A minibinder against a Vibrionaceae hydrogenase maturation protease

The binder covered a surface of helices and loops on a hydrogenase maturation protease from Vibrionaceae. Aromatic and sulfur-containing side chains formed a hydrophobic patch there, bordered by charged and polar groups. All structures and outcomes described here were computed, and none has been tested by experiment.

Target sequence: MKNSDNPIHLSDFDLIYGIGNVGRQDDGLGWAFIDAIESLGETSAKLVRHYQLFFEDVDLLRRHKRILFVDATKEVTTSHYEMKRVKPQLDDTFTSHAISVQSIVAMCHQCYQVFPDVWLLTVKGSRWELSLGLTPEASDNLKSAFAAVVSQGIFECLDGVVSADDNAVPQKSFESTITPTVECTRIPT

Starting binder, 67 residues: MRKYTAEEVLELFKDYFKKVKEYRNKNKDFIPFDTEMNKLLFKLFKTLSPEEQREVLEEAFRFKRSQ

Predicted structure:
């Protein structure tokens, strides 16, 4: 099956889930993304904030058709932000979140035999100290990602660096540039 | 460390969901659940076969919904 060449827009999702610890500087990027959506005042999507994922999230996912997770990343290969489709996979990743997004999706598939379309937007962070507030670099990356996803959209990043906790190989797509502001797309209800 | 049976893992999931409900009833804020407990339960779950995993999850979430 072939992915669409169409970019991913904020209005595509009925659940948007910001992950992270706001007490650790740029680990607050996922929550800040949710704050930005709330500032628009125009979304029908369910908005969720948590510092990590829990088993209860399996039950939440089954009730939604298209789901966006937003998280910070330290990955050197990410310049500003990346949009990736999440492939279900039980893995051993216990980084900043006890259960990975891939594992929660896998458990949803196993438990309910439902297959929500799940995406992960990662935004590049720079510092992770026990302190409040995003770095200027992280704030700029967030603004760029948010502007893109509400306007022209973000193309799927398909280049997989194979590791024990990587996704299945997605279709190649790349978007990392800031574009001029276009008309804000109204989010459907 | 011994291998846990599917039944034992299911009982751990049920206990987890009971604790989550108890904490939520006492405190409307989010659950102060121990990350180490989640890691242990997930590790044990992964030792089960795919068929056992599906069965455990189905029963655990049925239990959760019935509370």
């Amino acid at each position: 099956m072939k992915n669409s060449d169409n970019p991913i827009h904020l209005s595509d999702f009925d659940l948007i889930y910001g992950i992270g610890n706001v007490g650790r500087q740029d680990d607050g990027l996922g929550w800040a993304f949710i704050d930005a959506i709330e500032s628009l005042g125009e979304t029908s999507a369910k908005l969720v904030r948590h510092y990590q994922l829990f088993f209860e999230d399996v039950d939440l996912l089954r009730r939604h058709k298209r789901i966006l997770f937003v998280d910070a990343t330290k990955e050197v290969t990410t310049s500003h932000y990346e949009m990736k489709r999440v492939k279900p996979q039980l893995d051993d990743t216990f980084t900043s979140h006890a259960i990975s997004v891939q594992s929660i999706v896998a458990m949803c598939h196993q438990c309910y035999q439902v297959f929500p379309d799940v995406w992960l937007l990662t935004v590049k962070g720079s510092r992770w100290e026990l302190s409040l507030g995003l770095t200027p670099e992280a704030s700029d990356n967030l603004k760029s990602a948010f502007a893109a996803v509400v306007s022209q959209g973000i193309f799927e990043c398909l280049d997989g660096v194979v590791s024990a906790d990587d996704n299945a190989v997605p279709q190649k797509s790349f978007e990392s540039t800031i574009t001029p502001t276009v008309e804000c797309t109204r989010i459907p209800t | 460390m011994r291998k846990y049976t599917a039944e034992e893992v299911l009982e751990l999931f049920k206990d987890y969901f009971k604790k989550v409900k108890e904490y939520r009833n006492k405190n409307k804020d989010f659950i102060p659940f121990d990350t180490e407990m989640n890691k242990l339960l997930f590790k044990l779950f992964k030792t089960l076969s795919p068929e056992e995993q599906r069965e455990v999850l189905e029963e655990a979430f049925r239990f959760k919904r019935s509370q």

At the start, all three binder helices converged on target F55, surrounding it with F13, Y16, F17, N38, L41, F42 and F61. Binder F42 and F45 lay against target L90 and M107, while binder K46 and K64 formed salt bridges with target D92 and D59, respectively. Each variant was compared with the parent sequence, the best design up to that point.

In the model, F30Y+F33Y+T35I probably impaired binding. Binder F30 had rested on target H50 and F54, whereas neither new tyrosine held a stable contact. Binder position 35 traded a hydrogen bond to target Q52 for packing against Y51 and F54. The three effects could not be separated, and the parent sequence was retained.

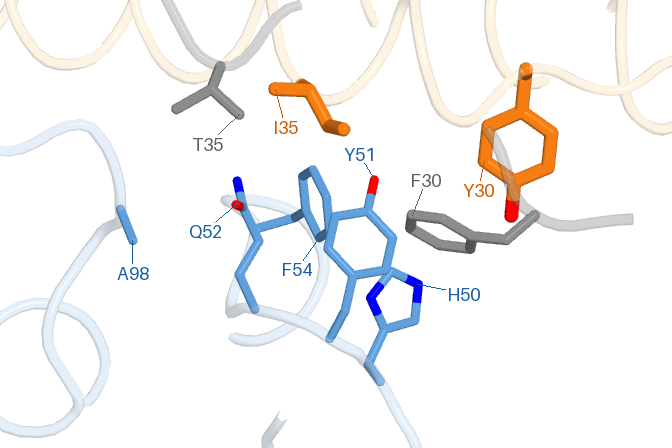
T35I and F30Y near target H50, Y51, Q52 and F54, with old side chains gray, new ones orange and target residues blue. In every panel, a dashed line is a polar contact in that particular model; only those that persist from model to model count as bonds in the text.

The variant T35I+F45W was predicted to outperform the parent sequence. Binder I35 again gave up the bond to target Q52 and lay against Y51, while binder W45 covered target L90 and M107 as phenylalanine had. An aliphatic group beside a tyrosine ring and a broader aromatic face plausibly buried more hydrophobic surface, though neither mutation was tested alone. Both were carried forward.

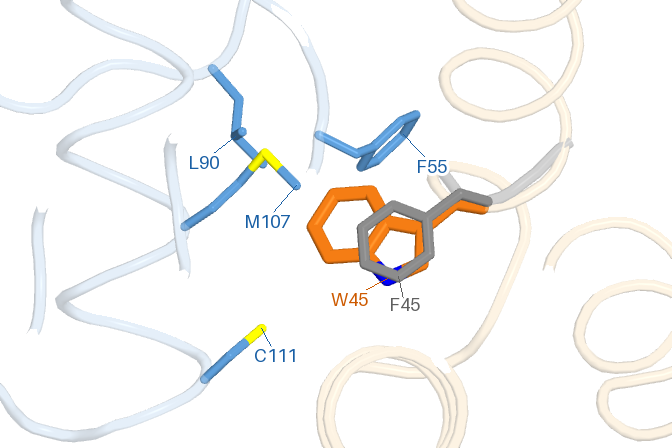
F45W near target F55, L90, M107 and C111, with the old binder superposed on the new pose.

With F13W+L41F, the binder was expected to bind less tightly. Both positions still touched target F55, and binder W13 also reached target E56. The binder shifted, however, and its R24 lost hold of target F54 and E56, suggesting that the space around F55 could not readily take both larger side chains.

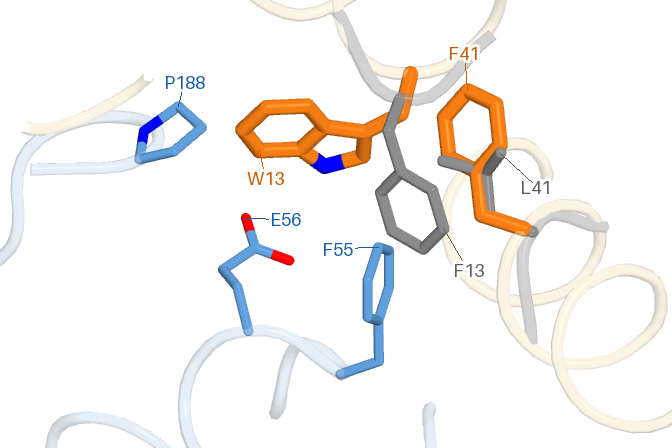
F13W and L41F near target F55 and E56, with the old binder superposed on the new pose.

When K28E+F42K was introduced, predicted affinity roughly held. Binder loop position 28 had no lasting target contact in either form. Binder F42 had packed against target F55, L90, I99, S103 and M107. Lysine kept F55 and I99, adding a salt bridge to target D91 and hydrogen bonds to the backbone of S96 and A98. Polar bonds may have offset the lost packing, but the variant was not adopted.

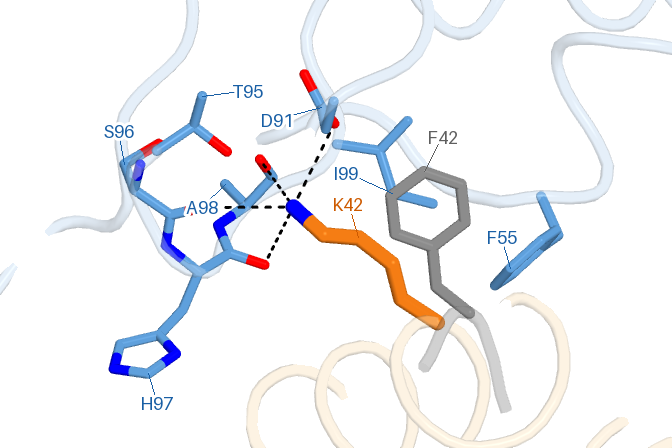
F42K near target F55, D91, S96, A98 and I99.

Given N25D+I31R+W45F, the variant was expected to fall far short of the parent sequence. Binder position 25 stayed off the target, and binder R31 preserved the contact with target Y51, adding a backbone hydrogen bond. Binder F45 touched target L90 but no longer M107. The smaller ring was a plausible cause, although the two new charges may also have mattered.

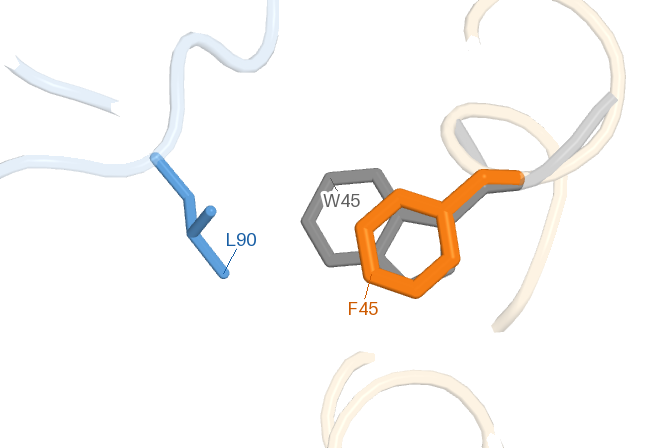
W45F beside target L90, with the old binder superposed on the new pose.

Modeling K28E+K46I appeared to leave binding essentially unaffected. Binder K46 had donated hydrogen bonds to the backbone of target D91 and D92, whereas isoleucine leaned on L90 and F94. With binder E28 making no stable contact, this looked like an even exchange of polar for nonpolar interactions. The parent sequence was kept.

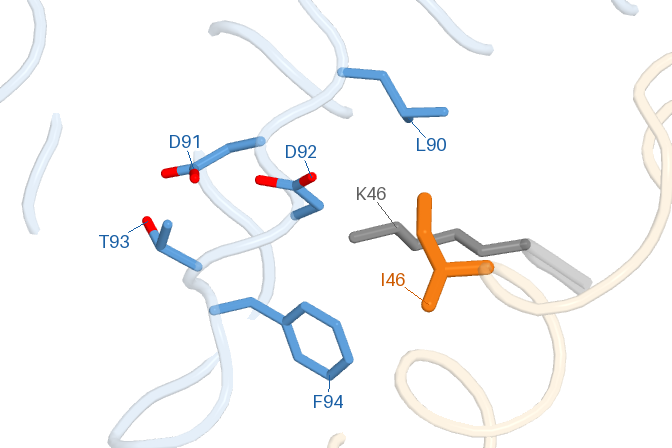
K46I beside target L90, D91, D92 and F94.

The variant K39R+F61W was predicted to underperform the parent sequence. Binder position 39 moved from target F94 to H97. At binder position 61, tryptophan retained most of phenylalanine's partners and formed a hydrogen bond with target Y112, but lost target V58. Either lost hydrophobic contact could have outweighed the new bond.

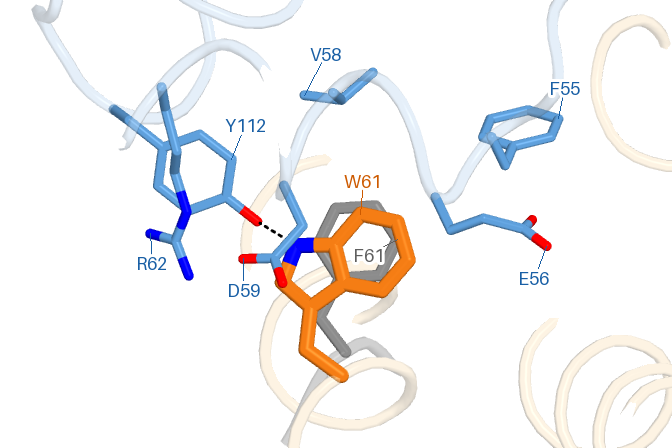
F61W among target F55, E56, V58, D59 and Y112.

With R24K+N25E, weaker binding was expected. Binder R24 had lain against target F54 and formed a salt bridge with E56. Lysine did neither, perhaps because it lacks arginine's reach and flat guanidinium group. Binder E25 stayed out of contact, although its charge may have contributed.

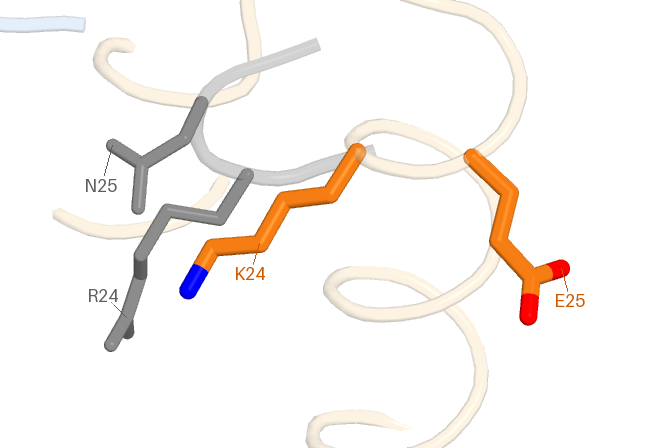
R24K and N25E, with the old binder superposed on the new pose and no target residue near enough to draw.

When F13W+K39W was introduced, computed affinity fell sharply. Binder W13 kept target F55 and added a hydrogen bond to E56, while binder position 39 left target F94 for H97 and A98. The binder shifted, and its R24 lost target F54 and E56. Both variants containing F13W behaved this way, which pointed to crowding at position 13 without proving it.

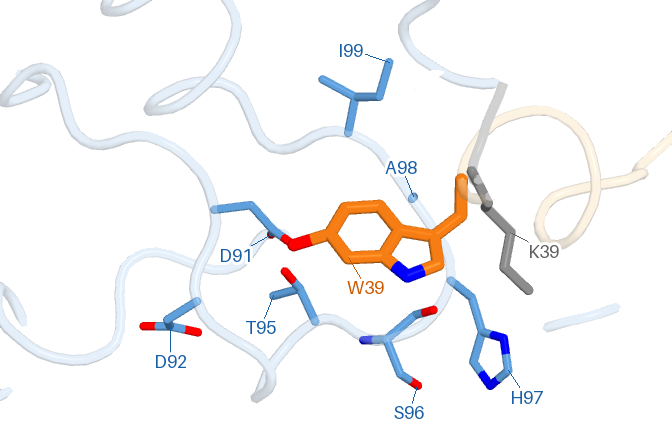
K39W near target D91, D92, H97 and A98.

Given K28D+I31D, the variant was expected to bind far more weakly than the parent sequence. Binder I31 had rested on target Y51, and neither aspartate found a stable partner. Placing a carboxylate near this aromatic surface may have cost more than the lost contact alone.

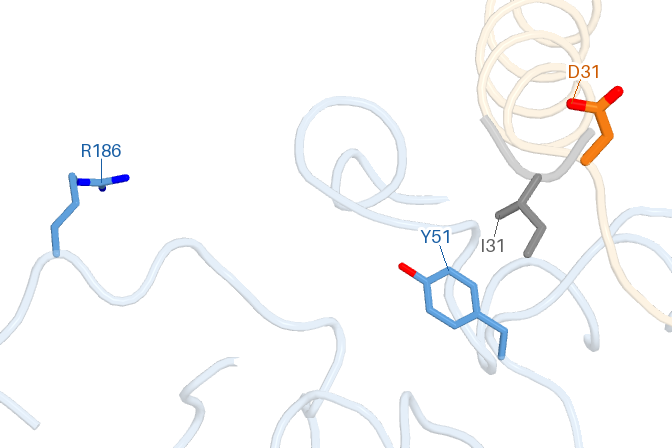
I31D near target Y51 and R186.

In the model, K26N+E58Q appeared to enhance binding. Binder E58 had only grazed target Y112, whereas glutamine packed against it and formed a hydrogen bond to the backbone of target C111. An amide can donate such a bond and is easier to bury than a carboxylate. That made E58Q the likelier contributor, since binder position 26 had no lasting contact before or after. Both mutations were carried forward.

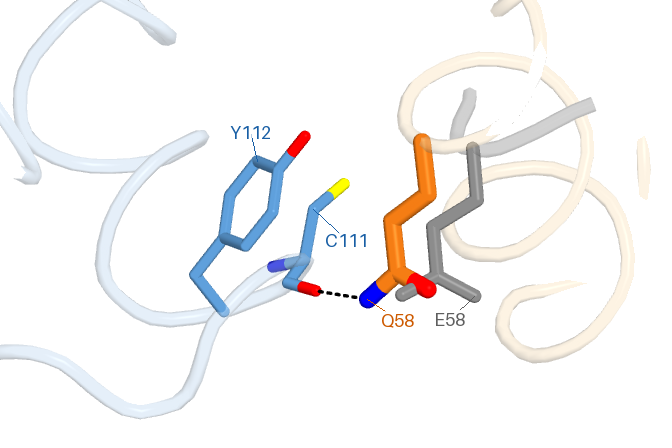
E58Q beside target C111 and Y112.

The variant I35T+W45N was predicted to underperform the parent sequence by a wide margin. Binder I35 had covered target Y51, and binder W45 had covered target F55, M107 and C111. The variant could not be placed reliably, so its contacts were unknown. Two smaller, polar side chains presumably removed too much hydrophobic surface.

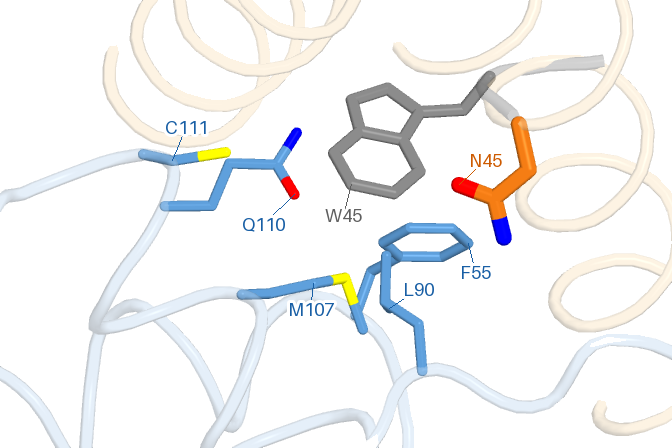
W45N near target F55, L90, M107 and C111, with the variant superposed on the earlier design's pose.

With R24L+N38F, the binder was expected to bind much less tightly. Binder L24 lost arginine's contacts with target F54 and E56. Binder F38 touched target F54, F55 and A98 but could not reproduce asparagine's hydrogen bond to the F55 backbone. Added hydrophobicity apparently did not repay these specific polar interactions.

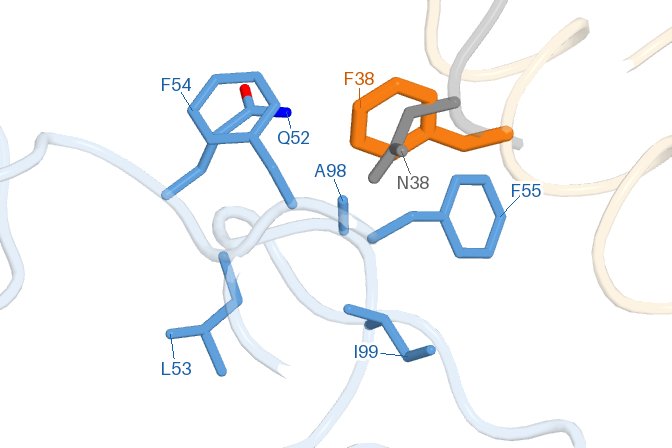
N38F near target F54, F55 and A98.

When K28E+D34K+F42W was introduced, predicted affinity rose. Binder position 34 stayed on target F54 and exchanged a hydrogen bond to Y51 for a salt bridge to E56, while binder R24 lost its own bridge to that residue. Binder W42 kept target F55, I99 and M107 and traded L90 and F94 for D91 and S103. Binder E28 again had no stable contact and had appeared in two neutral variants, so the complementary charge at 34 and the larger ring at 42 were the likelier causes. All three mutations were carried forward.

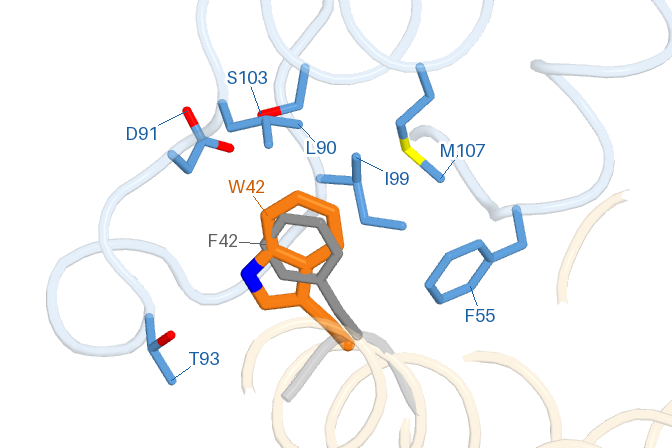
F42W among target F55, D91, I99, S103 and M107.

Given I31K+R54K, the variant was expected roughly to equal the parent sequence. Binder I31 had by then lost contact with target Y51, and lysine restored it. Binder K54 touched target C111 as arginine had and added a hydrogen bond to Q113. These contacts brought no evident gain, and the variant was not adopted.

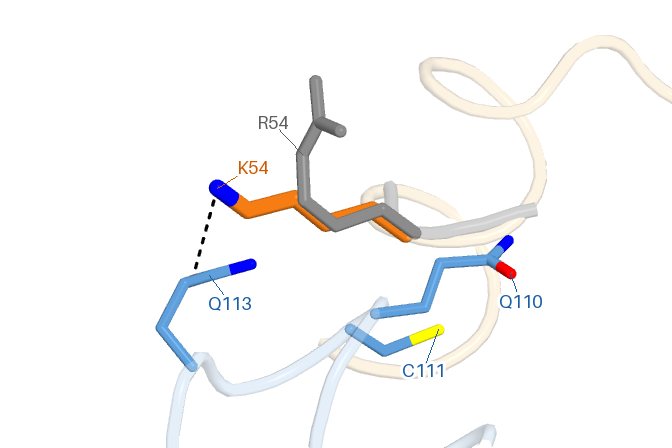
R54K beside target Q110, C111 and Q113.

The best design was therefore K26N+K28E+D34K+T35I+F42W+F45W+E58Q, which was predicted to bind far better than the starting binder.

Final sequence: MRKYTAEEVLELFKDYFKKVKEYRNNNEDFIPFKIEMNKLLWKLWKTLSPEEQREVLQEAFRFKRSQ

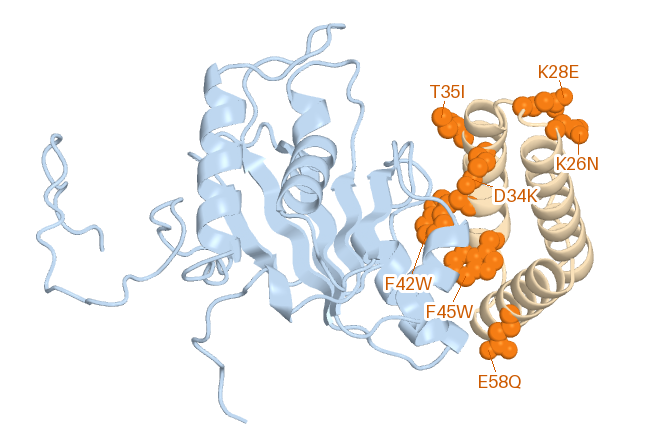
The final complex, with the target pale blue, the binder pale orange and side chains that differ from the start as orange spheres.

Overall, the predictions favored a binder that enclosed target F55 and the adjoining M107 surface with hydrophobic side chains: F13, L41, W42, W45, L57 and F61, with I35 nearby on target Y51 and F54. Around this core they favored amides at binder positions 38 and 58 for bonding to the target backbone, and a positive side chain, binder R24 or K34, within reach of target E56. Binder positions 42 and 46 tolerated either polar or nonpolar contacts. The changes to avoid, all inferred from combined mutations, were a smaller side chain at binder position 45, tryptophan at 13, extra bulk at 39, 41 or 61, aspartate at 31, and hydrophobic replacements that gave up the bonds to target E56 and the F55 backbone.